Mutating a nanobody against a phage tail assembly chaperone

A lone tryptophan sits on a helix in the site this nanobody covers, a surface of both hydrophobic and charged side chains. It belongs to our target, the phage tail assembly chaperone protein (E, or 41 or 14) from Rhodobacterales.

Target sequence: MDLPIEVKLTRPVVVNEQTYDKLAFDEPDLDAQIAYAELEASFPKPKMVKQSDGSELAVHSPITAAKVNRFWLARLSGVSEAVVGKIKDSDLEAVNAAAEAILGFKEGKGEGAGSGNEPPAK

Starting nanobody: EVQLLESGGGEVQPGGSLRLSCAASGFRLRFSEQSWYRQAPGKQREWVSVIMISGSAYYAESVKGRFTISRDNAKNTLYLQMSSLRAEDTAVYYCAKGNPITLTEEPDYWGQGTLVTVKP

The predicted pose of the binder on its target:
Amino acid sequence: MDLPIEVKLTRPVVVNEQTYDKLAFDEPDLDAQIAYAELEASFPKPKMVKQSDGSELAVHSPITAAKVNRFWLARLSGVSEAVVGKIKDSDLEAVNAAAEAILGFKEGKGEGAGSGNEPPAK
Amino acid sequence: EVQLLESGGGEVQPGGSLRLSCAASGFRLRFSEQSWYRQAPGKQREWVSVIMISGSAYYAESVKGRFTISRDNAKNTLYLQMSSLRAEDTAVYYCAKGNPITLTEEPDYWGQGTLVTVKP
Repeated sequence: MDLPIEVKLTRPVVVNEQTYDKLAFDEPDLDAQIAYAELEASFPKPKMVKQSDGSELAVHSPITAAKVNRFWLARLSGVSEAVVGKIKDSDLEAVNAAAEAILGFKEGKGEGAGSGNEPPAK
Repeated sequence: EVQLLESGGGEVQPGGSLRLSCAASGFRLRFSEQSWYRQAPGKQREWVSVIMISGSAYYAESVKGRFTISRDNAKNTLYLQMSSLRAEDTAVYYCAKGNPITLTEEPDYWGQGTLVTVKP
């Protein structure tokens, strides 16, 4: 995987009179790990939710999930959370895919992209 | 590719202990949350425990005080230490990982499971 991963924004973002029409995502540093631990300390306890079939999941609130998404996009791209917070919905899939590739990356071949286990049969 | 492979299941007497392992590949444990779930025969899947990126852990009430989730980031391996086992702990145990970027409601990858049998 070649780093940084560039993503062109189809809807450029303007913050403080500066225009961002692309973001470049690179691997996190140690400061990002420390900063995440500090952010995580603010999370409410995950909530246990029963699905319609009675299966259980432990889930984070949508606000917590959004804050984490914004945090990583900012940390991996080097722009502020103010910039990331203005990314339009139409660009989120592409930027999230770049960030996911970086945080999911491990040395070795990435054959069969999207290859994952299905949940166990309910 | 992301893989999660559980091991360490087996038969044990009531009151006994087991340590389950979940070897991860294709991602680094330190950048996501991991969890354990279990499913007894004929029953729905239950949540057991989650470990957050910082190492903070949460437990289902039914296992609190008896089970401990942990991980070794250097070995990329998640653990579930189970003690004071009871017949109702008999189940197939699954490890799972969350998506670190979107923190989705569901785990995005699951293991194949390892069977724990607590003999009556």

Every structure and outcome here is a computed prediction, with no binding experiment behind it. Residues are numbered sequentially along each chain, rather than by an antibody scheme. All mutations are in the binder, and each variant is built on and compared with the reference, the best design so far.

1. Problem: What does p.Ile101Val in CDR3 do? Solution: The variant is predicted to bind more tightly and becomes the reference. Valine gives up isoleucine's contacts with target Trp72 and Leu103, keeps Asn96, Ala99 and Glu100, and adds a main-chain hydrogen bond with target Asn69. The shorter side chain may let the backbone settle closer.

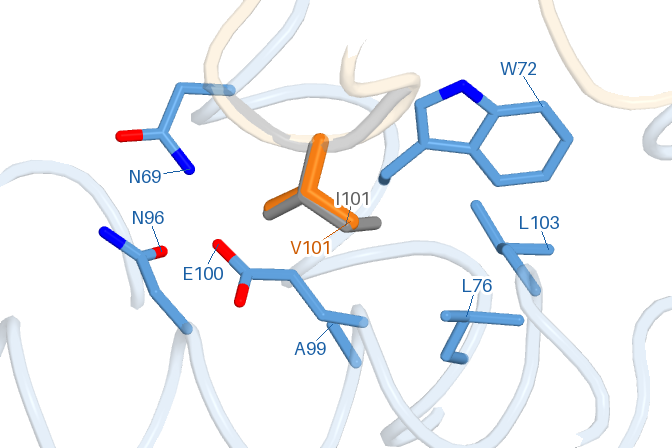
The p.Ile101Val site, with the old side chain gray, the new one orange and target residues, including Asn69, Trp72 and Asn96, blue. The close-ups each come from a single predicted structure, whose polar contacts are dashed; the text follows the consensus of the predictions, so the two can differ.

2. Problem: How do p.Pro100Val and p.Asp108Thr fare together in CDR3? Solution: They score far below the reference and are dropped. Valine retains proline's contact with target Leu103 and adds Phe105, while either residue at 108 only grazes target Asn117. Elsewhere, binder Phe27 leaves target Gly104, and binder Trp47 loses its backbone hydrogen bond to target Glu56. Proline's rigidity may matter, but neither mutation is tested alone.

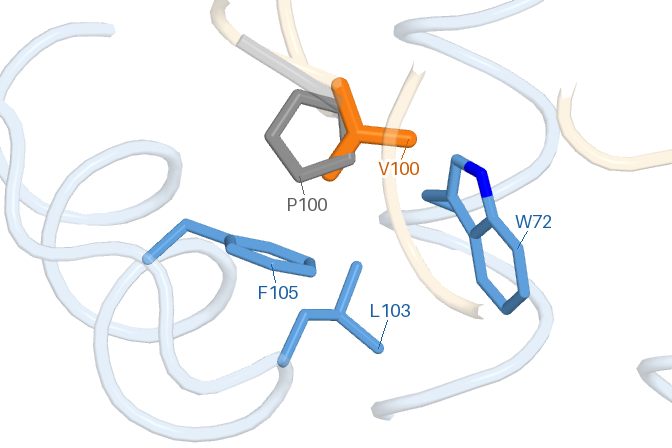
The p.Pro100Val mutation beside target Trp72, Leu103 and Phe105.

3. Problem: Does adding a hydroxyl in CDR1, through p.Phe31Tyr, matter? Solution: Predicted binding is essentially unchanged, so the reference stays. Both rings rest against target Pro28 and Leu103, and tyrosine also reaches Trp72, without evident benefit.

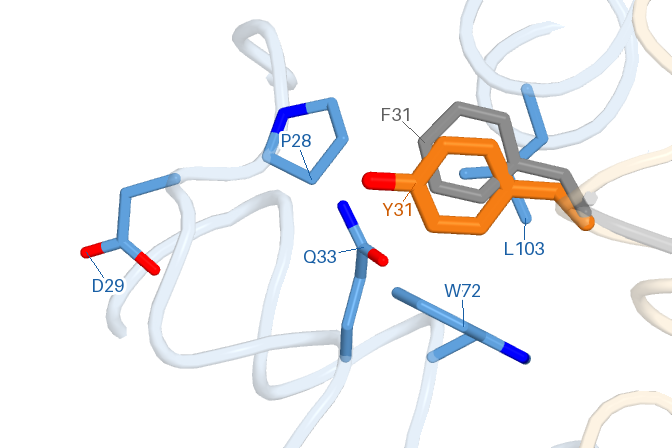
The p.Phe31Tyr mutation with target Pro28, Trp72 and Leu103.

4. Problem: What follows from p.Ser54Arg in CDR2 with p.Leu103Tyr in CDR3? Solution: The modelled interface deteriorates, and neither is kept. Arginine trades serine's side-chain hydrogen bond to target Glu40 for one to the Ala37 backbone. Tyrosine keeps leucine's target partners His60, Ala65 and Val68, adds Phe43 and Thr64, and hydrogen-bonds to His60, while binder Met52 loses target Phe43. The added bulk may crowd this region.

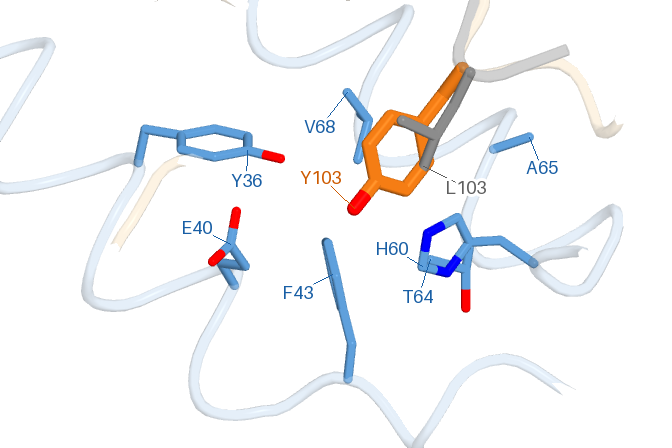
The p.Leu103Tyr mutation among target Phe43, His60, Thr64, Ala65 and Val68.

5. Problem: What about p.Arg30Tyr in CDR1 plus p.Glu106Leu in CDR3? Solution: This variant is predicted to bind more weakly and is set aside. Tyrosine merely touches target Gln33, where arginine makes a hydrogen bond, and leucine lies against target Leu57 as glutamate does. The lost polar contact may contribute, though the two effects cannot be separated.

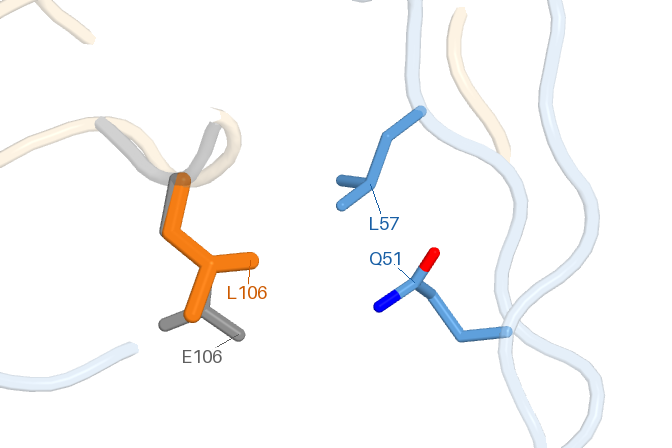
The p.Glu106Leu mutation near target Gln51 and Leu57.

6. Problem: What happens when p.Phe31Tyr returns alongside p.Met52Leu in CDR2? Solution: The pair is predicted to stabilize the complex, and both enter the reference. Tyr31 again adds target Trp72, and now also hydrogen-bonds to Gln33. Leu52 keeps methionine's contact with target Glu40 but releases Phe43. Since tyrosine alone is neutral, leucine seems to make the difference, by itself or in partnership.

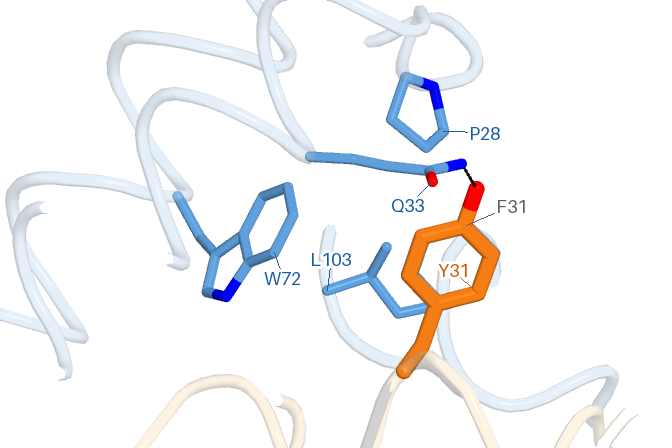
The p.Phe31Tyr mutation with target Pro28, Gln33, Trp72 and Leu103.

7. Problem: How does p.Leu52Lys, a positive charge beside target Glu40, perform? Solution: The predicted effect is strongly negative, so leucine stays. Lysine also touches Glu40 but forms no salt bridge. Binder Glu46 and Trp47 lose contacts with target Glu56, and binder Glu106 loses its hydrogen bond to target Gln51. Partly burying an unpaired charge is a plausible cost.

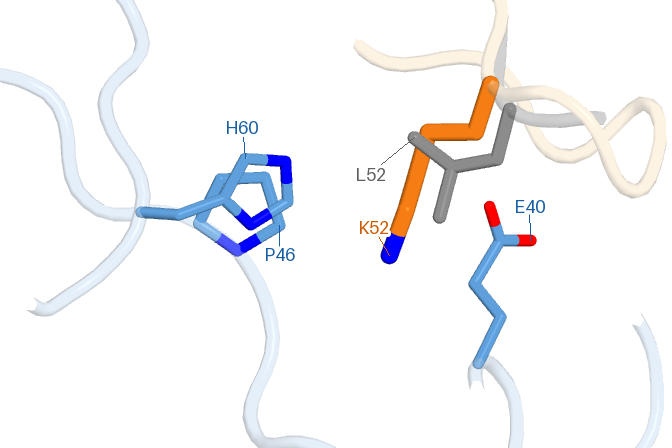
The p.Leu52Lys mutation near target Glu40, Pro46 and His60.

8. Problem: What do p.Pro100Arg and p.Thr102Ile do in CDR3? Solution: They are predicted to destabilize the complex and are discarded. Arginine exchanges contact with target Leu103 for a salt bridge to Glu100, and isoleucine meets target His60, Thr64, Ala65 and Val68 instead of Asn96. The binder shifts, and its Asn99 loses a hydrogen bond to target Glu100. The rearrangement may outweigh the new contacts.

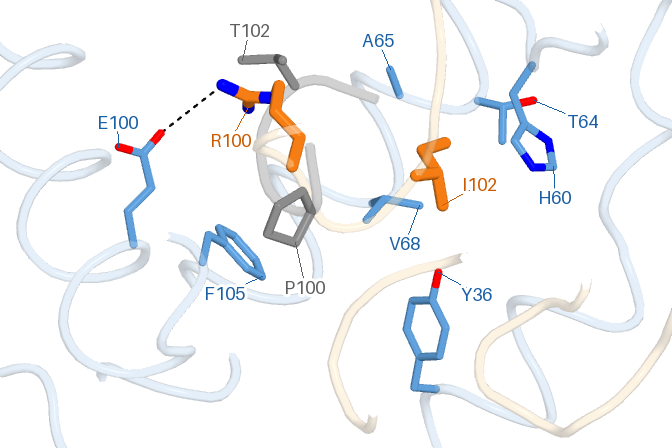
The p.Thr102Ile and p.Pro100Arg mutations near target His60, Val68 and Glu100, with the old binder laid onto the new pose.

9. Problem: What if p.Glu106Gln removes a CDR3 charge? Solution: It scores level with the reference, which stands. Glutamate's hydrogen bond to target Gln51 disappears, and glutamine only brushes Gln51 and Leu57. That bond appears to contribute little.

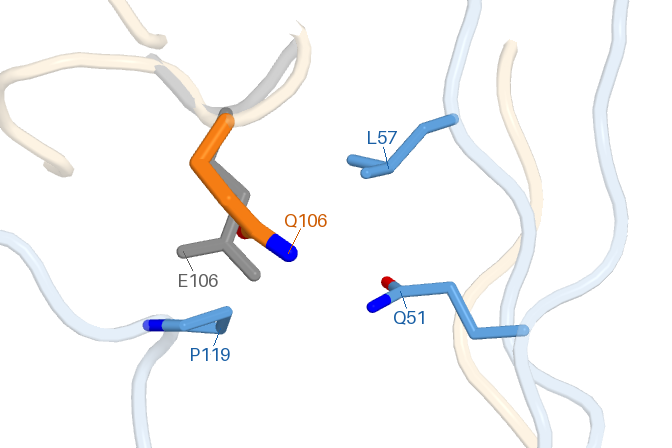
The p.Glu106Gln mutation with target Gln51, Leu57 and Pro119.

10. Problem: How does CDR3 respond to p.Pro107Trp? Solution: The variant scores below the reference, so proline remains. Tryptophan leans on target Leu57, which proline hardly reaches, but binder Glu46 and Trp47 lose contacts with target Glu56, and binder Thr102 leaves target Asn96. Accommodating the large ring may disturb the wider fit.

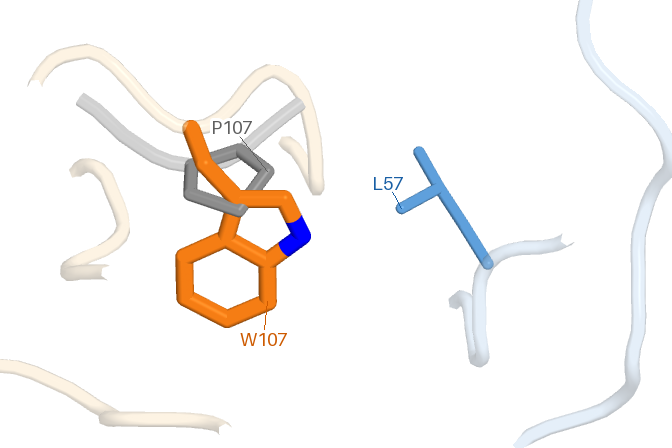
The p.Pro107Trp mutation beside target Leu57.

11. Problem: What comes of p.Arg30Glu in CDR1 with p.Tyr109Phe in CDR3? Solution: The predicted effect is neutral, and neither is adopted. Position 30 goes from a marginal contact with target Gln33 to no lasting one, either ring at 109 meets target Gly116, and binder Leu52 picks up target His60. Neither the arginine nor the hydroxyl seems essential here.

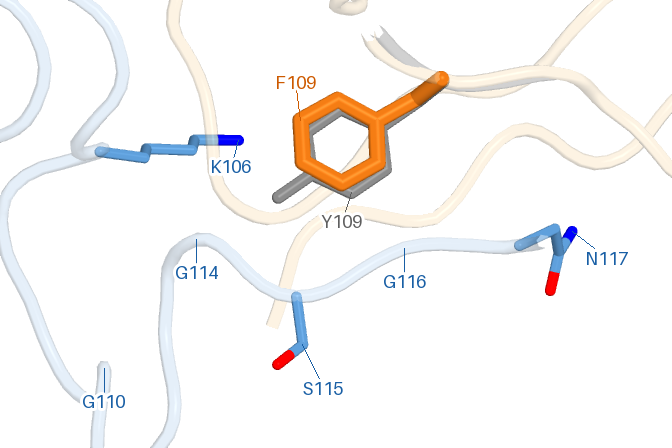
The p.Tyr109Phe mutation near target Ser115, Gly116 and Asn117.

12. Problem: Does p.Ser56His in CDR2 change anything? Solution: The modelled interface holds steady, and serine stays. Both side chains only skim target Glu40, suggesting a peripheral position.

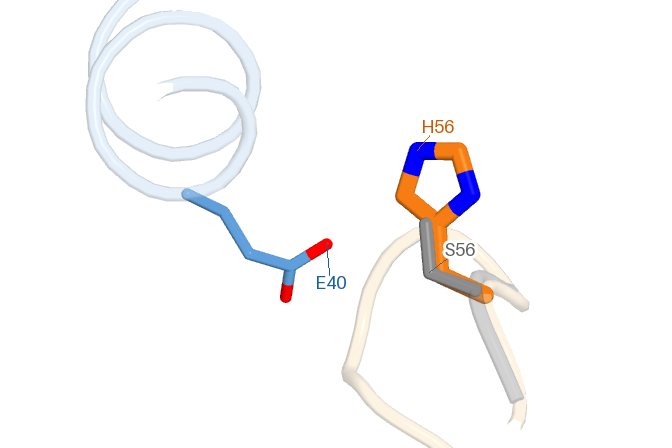
The p.Ser56His mutation beside target Glu40.

13. Problem: What does removing a carbon through p.Ile53Val in CDR2 do? Solution: The modelled interface improves, making this the reference. Valine preserves both the packing against target Tyr36 and the backbone hydrogen bond to Glu40, so local contacts do not explain the result. Binder Arg28, however, gains hydrogen bonds to the backbone of target Leu103 and Gly104, suggesting an indirect benefit.

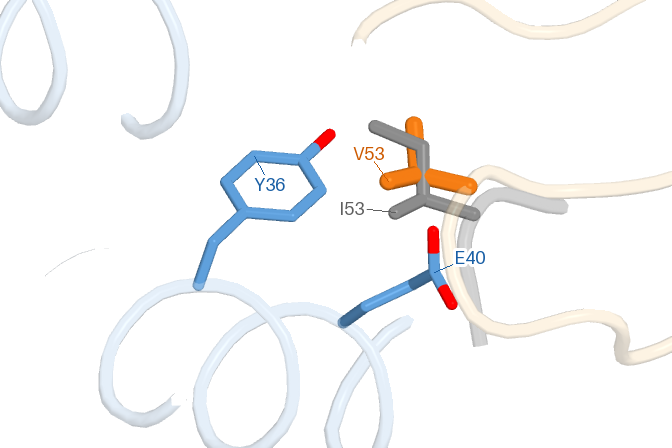
The p.Ile53Val mutation with target Tyr36 and Glu40.

14. Problem: How does p.Glu105Pro in CDR3 compare? Solution: It scores about the same and is not retained. Proline sits against target Val59 just as glutamate does, so this contact apparently needs no charge.

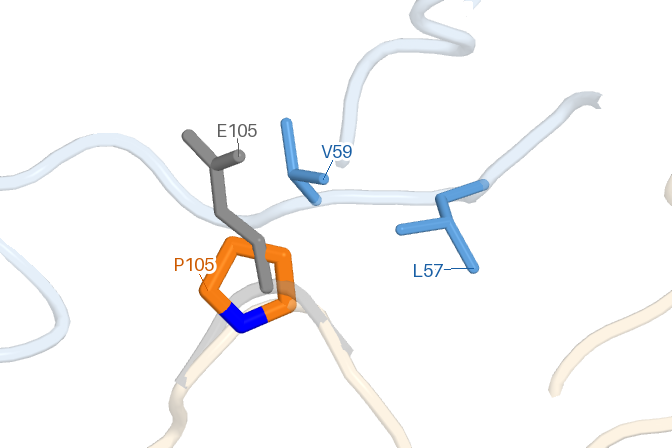
The p.Glu105Pro mutation near target Leu57 and Val59.

15. Problem: What is the effect of p.Tyr31Gly in CDR1? Solution: The nanobody is predicted to bind more weakly, so tyrosine stays. Glycine forfeits the ring's packing against target Pro28, Gln33, Trp72 and Leu103, plus the Gln33 hydrogen bond. Binder Phe27 and Arg28 also lose contacts, suggesting that the ring helps position the loop.

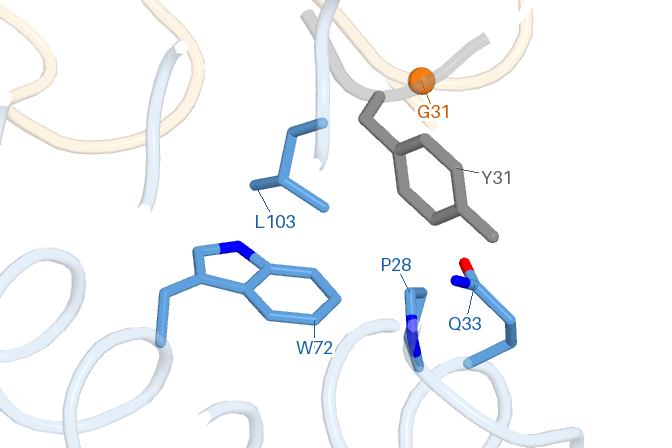
The p.Tyr31Gly mutation among target Pro28, Gln33, Trp72 and Leu103.

16. Problem: Where does p.Val101Gln in CDR3 leave the design? Solution: The modelled interface deteriorates sharply, and valine is retained. Glutamine hydrogen-bonds to target Asn96 but loses the Asn69 main-chain bond and the packing against Asn96 and Ala99. Despite gains elsewhere, binder Arg28 loses its hold on target Ile102 and Leu103. A longer, polar side chain probably fits this spot poorly.

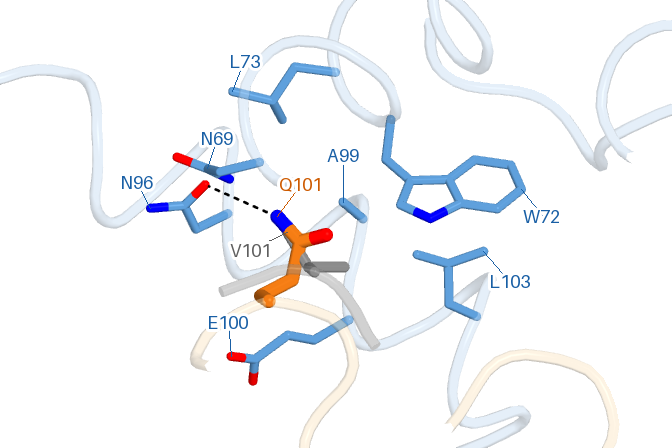
The p.Val101Gln mutation among target Asn69, Asn96, Ala99 and Glu100.

17. Problem: What does a negative charge in CDR2, from p.Leu52Asp, bring? Solution: It is predicted to destabilize the complex, leaving the reference unchanged. Aspartate still contacts target Glu40, now placing like charges together, and binder Arg28 loses packing against target Leu103. Repulsion may contribute, but the lysine result suggests that neither charge suits this position.

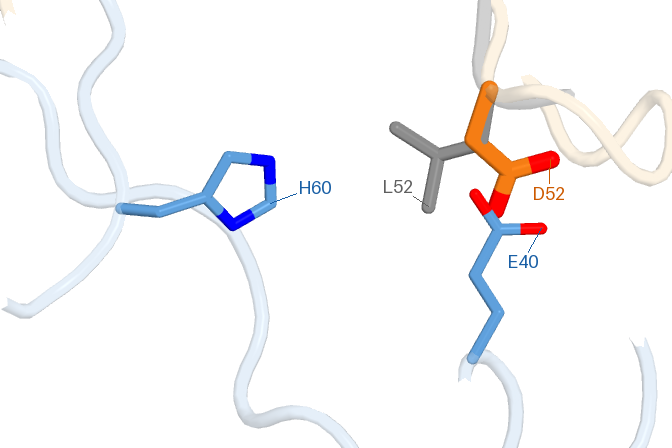
The p.Leu52Asp mutation near target Glu40 and His60.

The best design is variant 13, which carries p.Phe31Tyr, p.Met52Leu, p.Ile53Val and p.Ile101Val. It scores far above the starting nanobody, and its interface is predicted with confidence.

Final sequence: EVQLLESGGGEVQPGGSLRLSCAASGFRLRYSEQSWYRQAPGKQREWVSVILVSGSAYYAESVKGRFTISRDNAKNTLYLQMSSLRAEDTAVYYCAKGNPVTLTEEPDYWGQGTLVTVKP

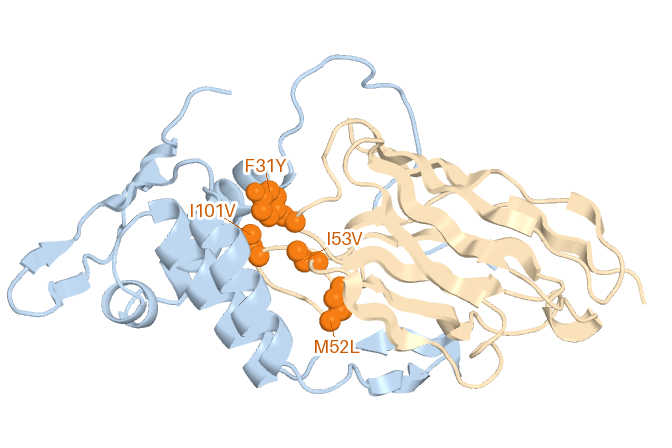
The whole final complex, with the target pale blue, the binder pale orange and side chains that differ from the start as orange spheres.

What, then, does this target want? The predictions favor compact, nonpolar binder side chains: valine at 101 against target Asn96, Ala99 and Glu100, with its backbone bonded to Asn69, and valine at 53 against target Tyr36. They also favor uncharged leucine at 52 beside target Glu40, paired with tyrosine at 31 against target Pro28, Gln33 and Trp72. Around these, binder Arg28 holds the target backbone near Gly104, binder Ser54 bonds to target Glu40, and framework Arg45 and Trp47 engage the target strand at Glu56.

The predictions argue against either charge at binder position 52, glutamine at 101, glycine at 31 and tryptophan at 107. Replacing binder Pro100 or enlarging binder Ser54 and Leu103 also looks unfavorable, though that evidence comes only from paired mutations. Overall, the models favor small adjustments that preserve backbone hydrogen bonds over bulk that simply adds contacts.